# A nanobody against a HIRAN domain protein, mutation by mutation

The target is a HIRAN domain-containing protein from Rhodobacterales: MHPLIYSCKLMQTPSDLGRFRLCPGDDLEIGLDDDHVAMLARPRTWASRFVGRGLRPVGRVGSEHEASLRPLVEEGRHMRVRVVNVDGFVDRPEAITISVWVQG

The starting binder is a nanobody (VHH): EVQLVESGGGLVQPGGSLTLSCAASGSSGELIGMAWYRQAPGKKRELVAGIISSGRTAYMDSVKGRFTISRDNAKNSVYLQMNSLRAEDTAVYYCTAEFLDPETGEETEYWGQGTLVTVSS

Co-folded model of the target and the binder:
Amino acid sequence: MHPLIYSCKLMQTPSDLGRFRLCPGDDLEIGLDDDHVAMLARPRTWASRFVGRGLRPVGRVGSEHEASLRPLVEEGRHMRVRVVNVDGFVDRPEAITISVWVQG
Amino acid sequence: EVQLVESGGGLVQPGGSLTLSCAASGSSGELIGMAWYRQAPGKKRELVAGIISSGRTAYMDSVKGRFTISRDNAKNSVYLQMNSLRAEDTAVYYCTAEFLDPETGEETEYWGQGTLVTVSS
Repeated sequence: MHPLIYSCKLMQTPSDLGRFRLCPGDDLEIGLDDDHVAMLARPRTWASRFVGRGLRPVGRVGSEHEASLRPLVEEGRHMRVRVVNVDGFVDRPEAITISVWVQG
Repeated sequence: EVQLVESGGGLVQPGGSLTLSCAASGSSGELIGMAWYRQAPGKKRELVAGIISSGRTAYMDSVKGRFTISRDNAKNSVYLQMNSLRAEDTAVYYCTAEFLDPETGEETEYWGQGTLVTVSS
């Protein structure tokens, strides 16, 4: 795998982002949501042990990054999205920075 | 909006019992579950017990067998029965309720103000 995006901030994050408990080193899923490339994760709450959680959007990338990612996502290319940095607190994050890697 | 009002805290001797109550008012989508957390001075906030909408429960290990969480659907209330209390149970206890917003799929957690439980001889 080789890096495609070294570092970018997630945009359009949900108001309940803290429920995902994102930390540096965590992996995120990547897919399409409402016809946009989106990063996806499952909420991590005490109730998650009893109530299954589906993948939900946790953010998008800027339009310039989306243009490069979209064809790769659409063709099903193997990709890895990793949380690089979390500004703020794990339960009240202010900003999430990610990296994106692709199998070539 | 949802508002949570706790009651039942106080001073009790070791080996004693207390019942904490939490009354929920308002509505904010689909209830996922309700829980009690506690925070002792100098310690991290920790889950004590939870109950989900199906009635299933979870307890932290140190309180299992001594504490019982229950829900009264008719009164829209949750209770924590605390028996065989110990000095280490001293903490502020917080009621929480977690809702799913049907419009956005987002989850919101509401917190009460907390009720102090002091276990001291």

The site offers a hydrophobic patch, target W46, F50 and V51, and a polar region around target S15, D16, R19, R53 and R56. The binder initially covers the patch with A35 in CDR1, framework L47, and I52, R56 and A58 in CDR2. Its glutamate-rich CDR3 meets the polar region.

All structures and binding effects described here are predicted by computer, not measured in a laboratory. Numbering runs sequentially along each chain rather than following an antibody scheme. Each round mutates the reference, meaning the best design so far, and is compared with it.

## The hydrophobic patch and its surroundings

What happens when CDR1 takes M34→Y and CDR2 takes G50→M?

The modelled interaction gets weaker. Both original residues only graze target W46, and the variant cannot be placed reliably. A methionine where there was no side chain may crowd the tryptophan, but the two mutations are not tested separately.

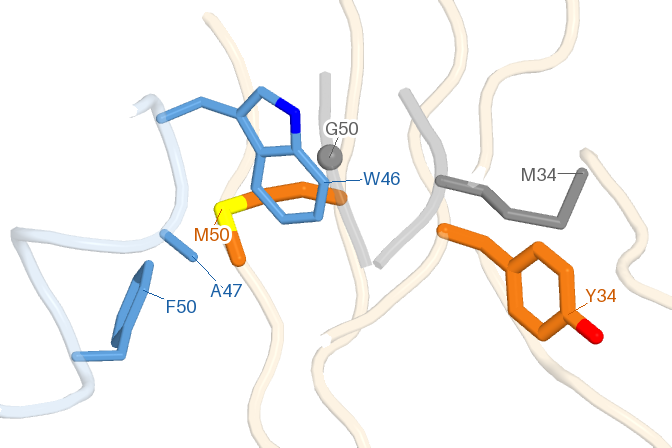
Binder G50→M and M34→Y appear with target W46, A47 and F50, with old side chains gray, new ones orange and target residues blue. Dashes in these pictures mark polar contacts in a single prediction; a bond that most other predictions lack is treated as absent in the text.

How does the binder respond to I32→V in CDR1 with R56→K and A58→L in CDR2?

The modelled interaction stays about the same, and the starting design remains the reference. Binder K56 rests against target F50 as the arginine does, while L58 reaches beyond F50 to target W46 and R49. Backbone hydrogen bonds from binder G105 to target R56 and from binder E107 to target D16 disappear, perhaps cancelling the extra packing.

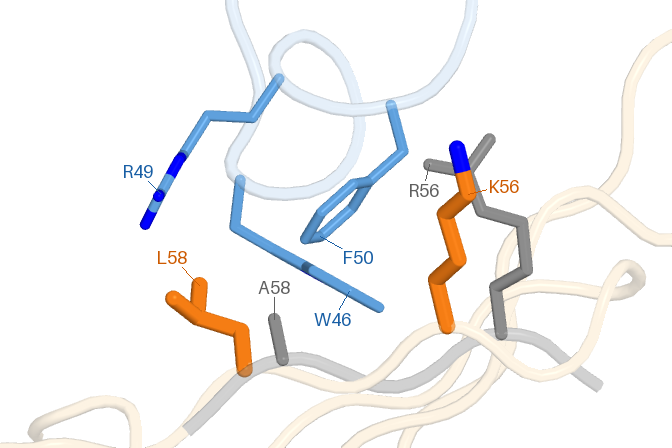
Binder A58→L and R56→K are shown with target W46, R49 and F50.

What follows from a mutation in each CDR: A35→F, A58→V and E106→Y?

The modelled interaction becomes much weaker, with no dependable binding geometry. In the reference, binder A35 lies against target W46, A58 against target F50, and E106 hydrogen-bonds to target S15. A phenylalanine may be too bulky beside the tryptophan, though any of the three mutations could contribute.

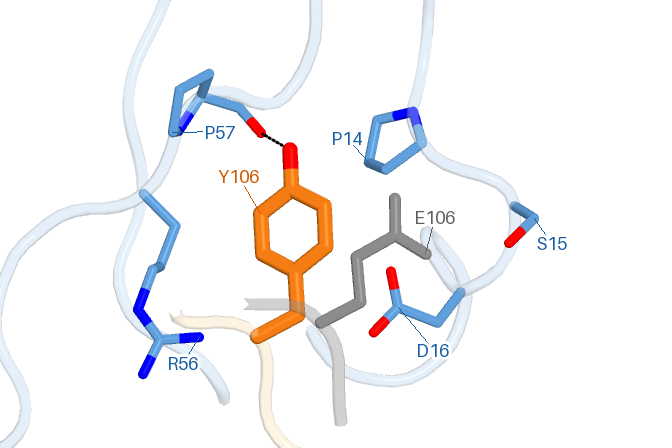
Binder E106→Y is shown with target P14, S15, D16, R56 and P57.

## The CDR3 glutamates

What do I32→Q in CDR1 and E106→H and E109→G in CDR3 do together?

They make the modelled interaction much weaker, and the variant's placement is uncertain. Glycine cannot keep the salt bridge from binder E109 to target R19, and histidine replaces the glutamate bonded to target S15. Losing negative charge plausibly hurts at a site so rich in arginine.

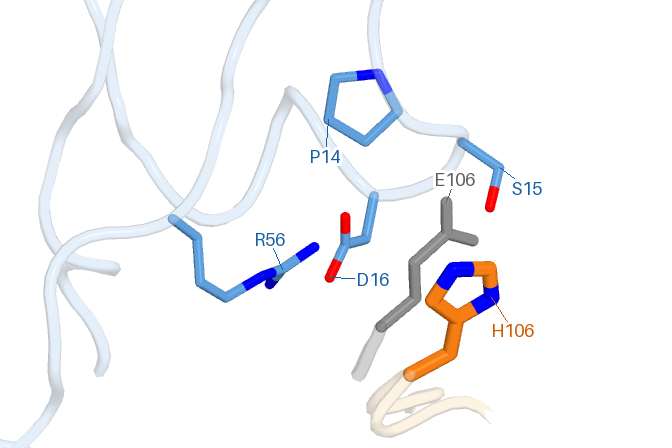
Binder E106→H is overlaid on the reference pose beside target P14, S15, D16 and R56.

How do E98→R and E109→D, both in CDR3, fare?

The modelled interaction weakens sharply, leaving no trustworthy pose. Binder E98 normally forms salt bridges with target R19 and R53, so an arginine there would probably be repelled. At binder position 109, aspartate keeps the charge but has less reach toward target R19.

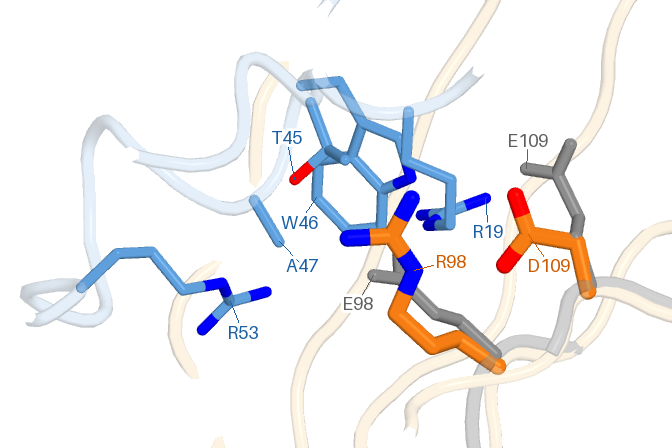
Binder E98→R and E109→D are overlaid on the reference pose near target R19, W46 and R53.

## Around target W46 and R53

What is the effect of G33→A in CDR1 with A58→P in CDR2?

The modelled interaction gets stronger, and both mutations enter the reference. Binder A33 packs against target W46, where glycine makes no lasting contact, and P58 touches that tryptophan as well as target F50. Small nonpolar additions seem to fit the aromatic patch well enough to outweigh a lost salt bridge between binder E109 and target R19.

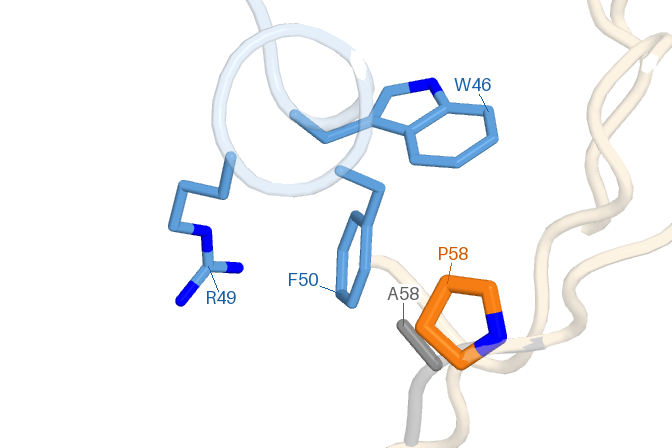
Binder A58→P is shown with target W46, R49 and F50.

What if I32→V in CDR1 is paired with E107→R in CDR3?

A much weaker modelled interaction results, without a reliable pose. Binder E107 makes salt bridges to target R19 and R53 and a backbone hydrogen bond to target D16. Reversing its charge is the likelier cause, since I32→V also appears in the earlier neutral round.

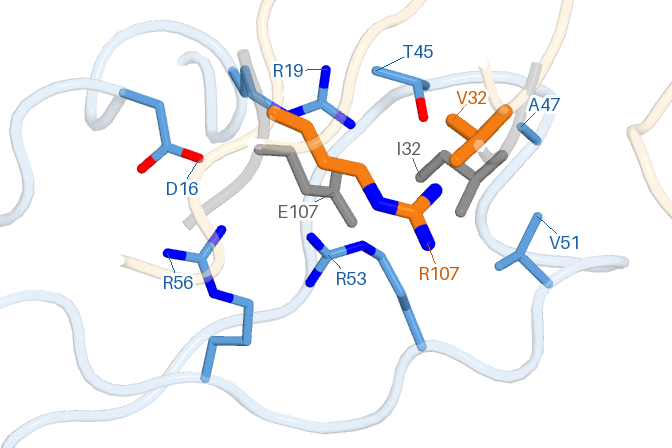
Binder E107→R and I32→V are shown with target D16, R19, V51 and R53.

What comes of two aspartates, I32→D in CDR1 and E109→D in CDR3?

The modelled interaction is far weaker, and the variant finds no convincing placement. Binder I32 only brushes target R53, as E109 now does target R19, so these contacts do not explain so large a loss. Evidently an acid near an arginine is no guarantee of a gain.

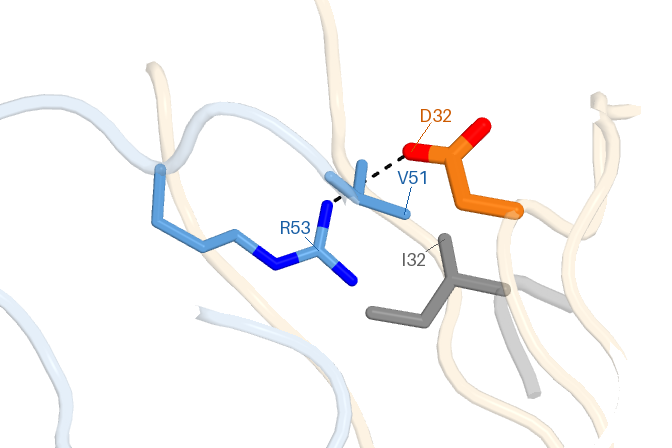
Binder I32→D is shown with target V51 and R53.

## CDR3 along the polar region

Where do I52→V in CDR2 and E106→Y in CDR3 lead?

They lead to a stronger modelled interaction and a new reference. Binder V52 keeps the contacts with target W46, F50 and V51. Y106 leaves the glutamate's place by target P14, S15 and D16 to lie against target R56 and P57. That packing, and relief from the like charge of target D16, may compensate for binder E107 losing its backbone bond to D16 and its packing against target R19.

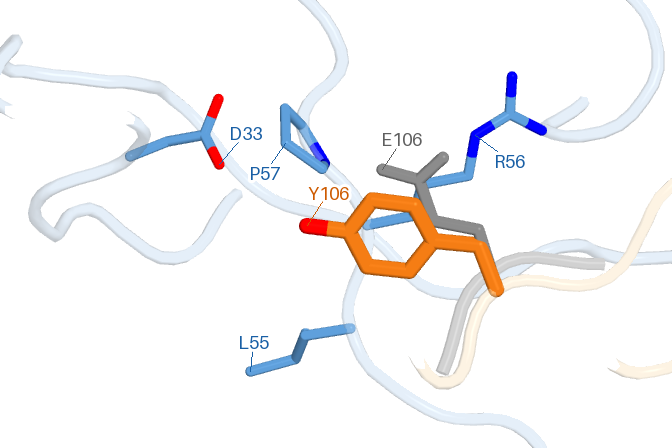
Binder E106→Y appears with target R56 and P57, with the old binder overlaid on the new pose.

How do the neighboring CDR3 mutations F99→Y and L100→E affect the design?

The modelled interaction gets weaker. Neither original residue holds a steady contact, Y99 gains none, and E100 merely skims target G54. Binder I32 even gains packing against target V51, so the contacts leave this loss unexplained.

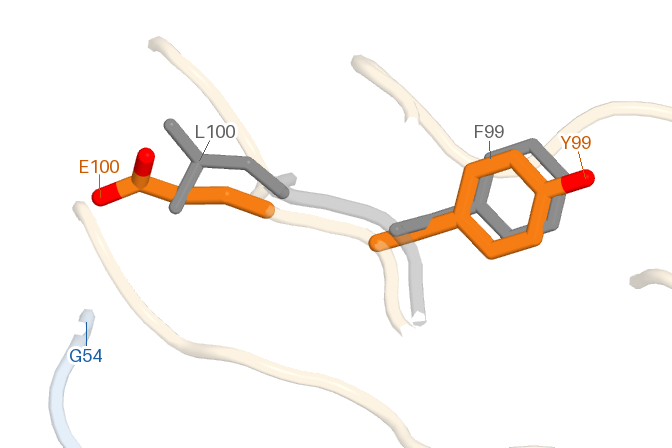
Binder L100→E and F99→Y appear with target G54, with the old binder overlaid on the new pose.

What happens with Y106→V and E109→R in CDR3?

The modelled interaction weakens greatly, and no pose can be trusted. In this reference, binder E109 again forms a salt bridge with target R19, which arginine would probably turn into repulsion. Valine also lacks the broad ring that binder Y106 lays against target R56 and P57.

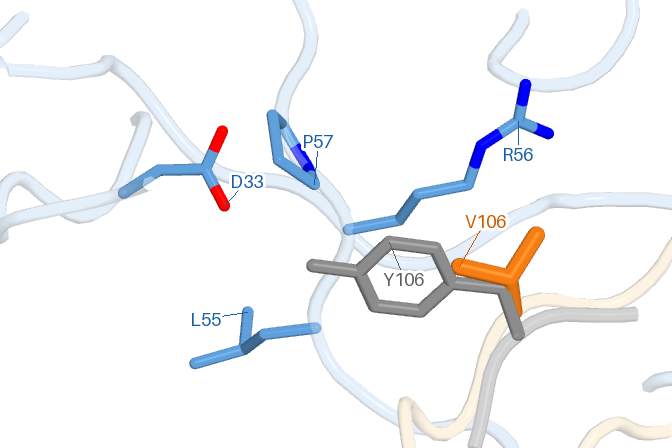
Binder Y106→V is overlaid on the reference pose beside target R56 and P57.

What does restoring two starting residues, through P58→A in CDR2 and Y106→E in CDR3, do?

It makes the modelled interaction weaker. Binder A58 keeps target W46 but loses F50, and E106 hardly reaches target R56, giving up the tyrosine's packing. A new contact between binder I32 and target V51 apparently does not make up the difference.

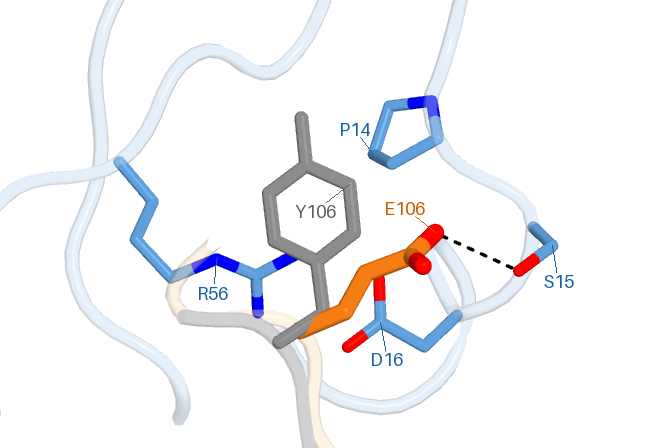
Binder Y106→E appears with target S15, D16 and R56, with the old binder overlaid on the new pose.

How does M34→Y in CDR1 combine with L100→E and Y106→E in CDR3?

The modelled interaction grows stronger, and all three pass into the reference. Binder E100 forms a salt bridge with target R53, while E98 gives up that partner and hydrogen-bonds to target W46. Binder E106 bonds to target S15 again despite the nearby charge of D16, E107 regains its backbone bond to target D16, and V52 adds target A47. Binder Y34, like methionine, only grazes target W46. Each mutation has already appeared in a losing round, which suggests that its value depends on the surrounding sequence.

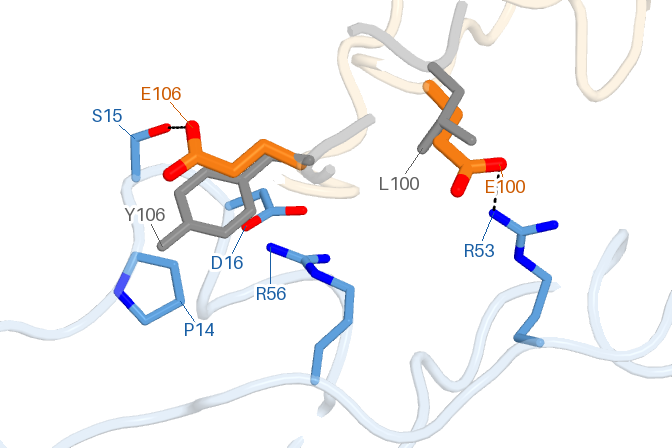
Binder Y106→E and L100→E appear with target S15, D16 and R53, with the old binder overlaid on the new pose.

## CDR1 beside the tryptophan

What results from the consecutive mutations I32→L, A33→S and Y34→H?

The modelled interaction turns weaker. Binder L32 still lies against target R53, S33 against target W46, and H34 remains at that ring's fringe. However, binder E98 loses its hydrogen bond to the tryptophan. That loss, or a polar serine against the aromatic surface, could be responsible.

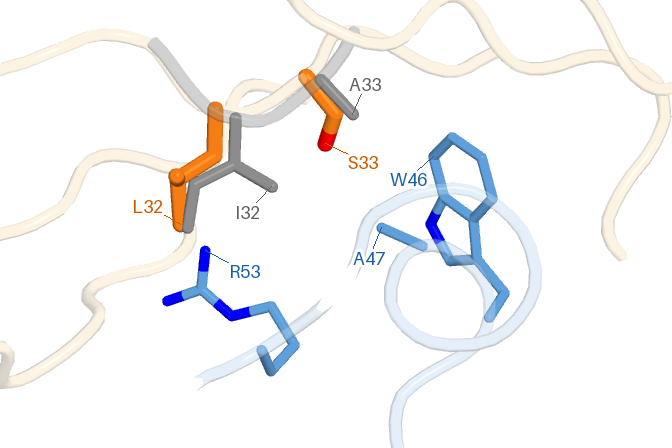
Binder I32→L and A33→S are shown with target W46, A47 and R53.

## CDR2 and the far side of CDR3

What do the charge-preserving mutations R56→K in CDR2 and E106→D in CDR3 bring?

They bring a weaker modelled interaction. Binder K56 keeps the contact with target F50. Binder D106 gains a salt bridge to target R56 but loses the hydrogen bond to target S15 and the packing against D16, whose like charge stays close. The trade appears unfavorable.

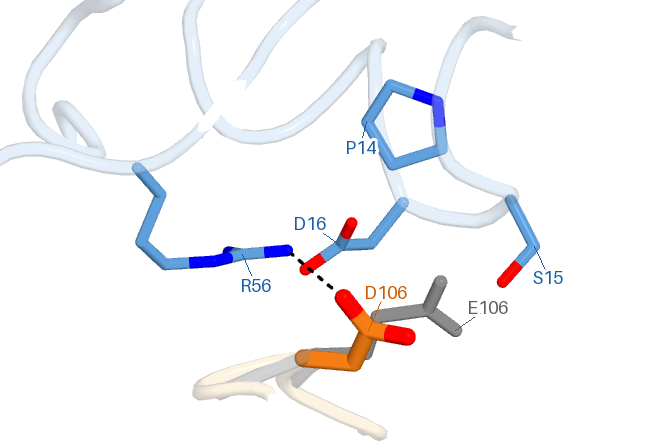
Binder E106→D is shown with target P14, S15, D16 and R56.

And if binder R56→K comes with E109→L in CDR3 instead?

The modelled interaction gets much weaker. Binder K56 still meets target F50, and L109, like the glutamate, only brushes target R19, while binder E98 loses its bond to target W46. These contacts hardly account for the size of the drop. Because R56→K also occurs in a neutral round, lost longer-range attraction from binder E109 is a reasonable suspect.

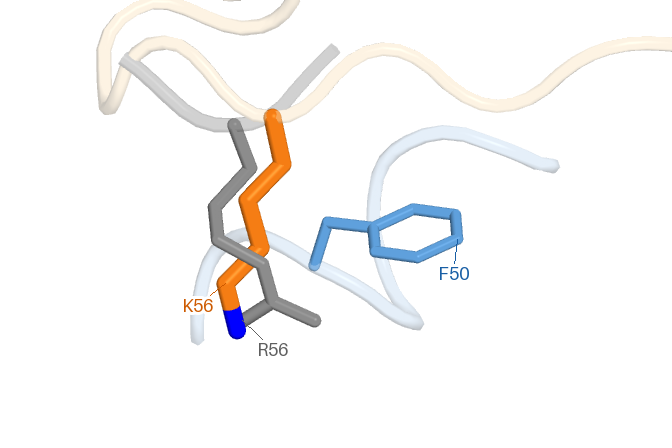
Binder R56→K is shown with target F50.

What happens when two glycines change, G50→R in CDR2 and G105→K in CDR3?

The modelled interaction becomes far weaker, with no settled placement. Binder G50 sits at the edge of target W46, and G105 makes a backbone hydrogen bond to target R56. Long, positive side chains could crowd both spots and repel the target's arginines.

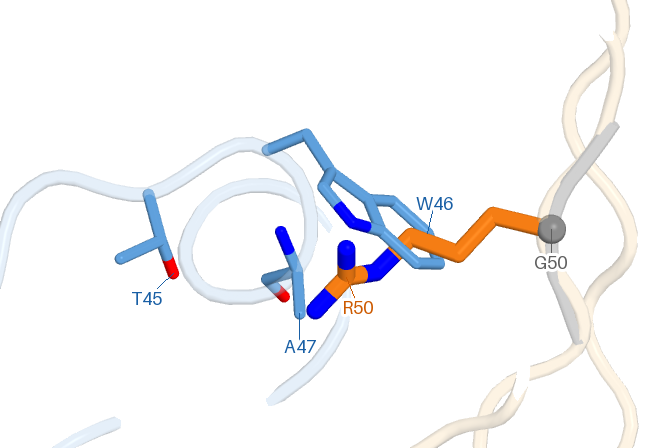
Binder G50→R is overlaid on the reference pose beside target T45, W46 and A47.

How does CDR3 respond to G105→D with E106→Q?

The modelled interaction weakens by a wide margin. Binder D105 loses the glycine's backbone bond to target R56, and Q106 lets go of target S15 and D16. Binder E98, E100 and E107 also lose their respective bonds to target W46, R53 and D16, although E98 regains its bridge to R53. Net charge is unchanged, so the loop's shape may be what suffers.

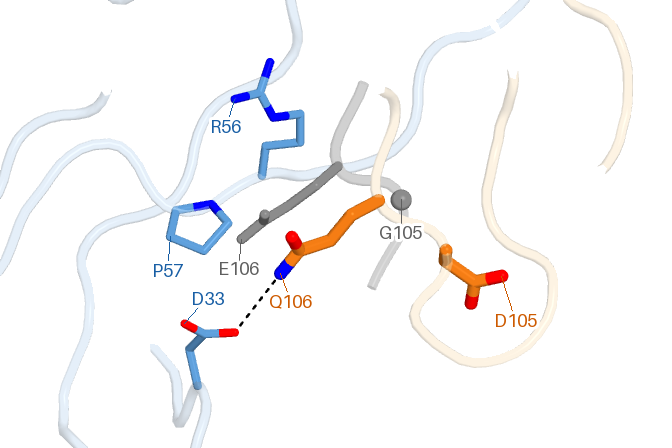
Binder E106→Q and G105→D appear with target D33, R56 and P57, with the old binder overlaid on the new pose.

What is the effect of trimming side chains through S53→G in CDR2 and E107→D in CDR3?

The modelled interaction is much weaker. Binder position 53 loses only a faint contact with target V51. Binder D107 keeps the salt bridge to target R53, but loses the bridge to R19 and the packing against P43, and its charge sits near target D16. Binder E106 gains packing against target R56, while E98 loses its bond to target W46. Glutamate's extra reach probably matters at position 107.

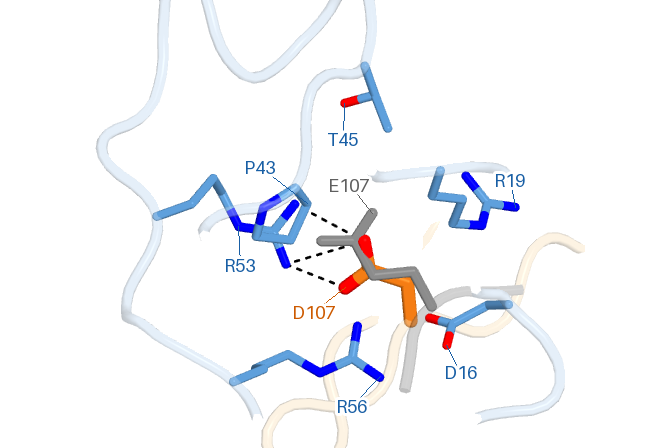
Binder E107→D is shown with target D16, R19, P43 and R53.

## The whole interface

The best design overall is: EVQLVESGGGLVQPGGSLTLSCAASGSSGELIAYAWYRQAPGKKRELVAGIVSSGRTPYMDSVKGRFTISRDNAKNSVYLQMNSLRAEDTAVYYCTAEFEDPETGEETEYWGQGTLVTVSS

It differs from the start by G33→A, M34→Y, I52→V, A58→P and L100→E. Its modelled interaction is much stronger than the starting design's, and its interface is predicted with moderate confidence.

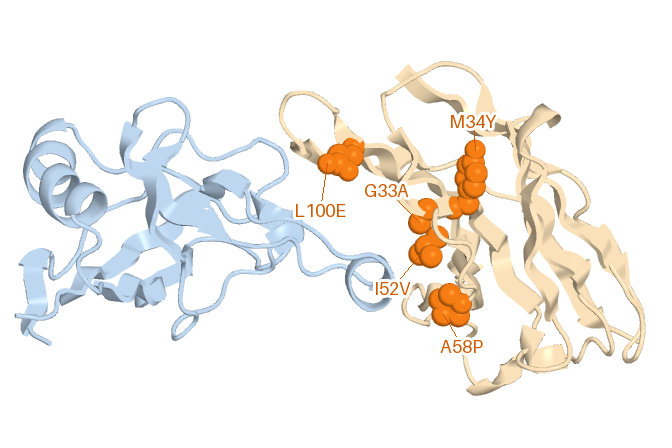
The final complex shows the target in pale blue and the binder in pale orange, with side chains that differ from the start as orange spheres.

Over target W46 and F50, the predictions favor compact nonpolar side chains at binder A33, A35, V52 and P58, supported by binder L47 and R56. Variants with bulky residues at binder position 35 or 50 fare worse.

Facing target R19 and R53, they favor glutamates at binder positions 98, 100 and 107, with nonpolar I32 against R53. Binder E109 also seems worth keeping despite its light contact, since every variant replacing it does far worse. Binder G105 supplies a backbone bond to target R56, and position 106 can use glutamate toward target S15 or, in another sequence context, tyrosine against target R56 and P57.

Mutations always come in groups here, so these preferences are inferences. Taken together, the predictions argue against adding positive charge to CDR3, shortening its glutamates to aspartate, and crowding the target's tryptophan.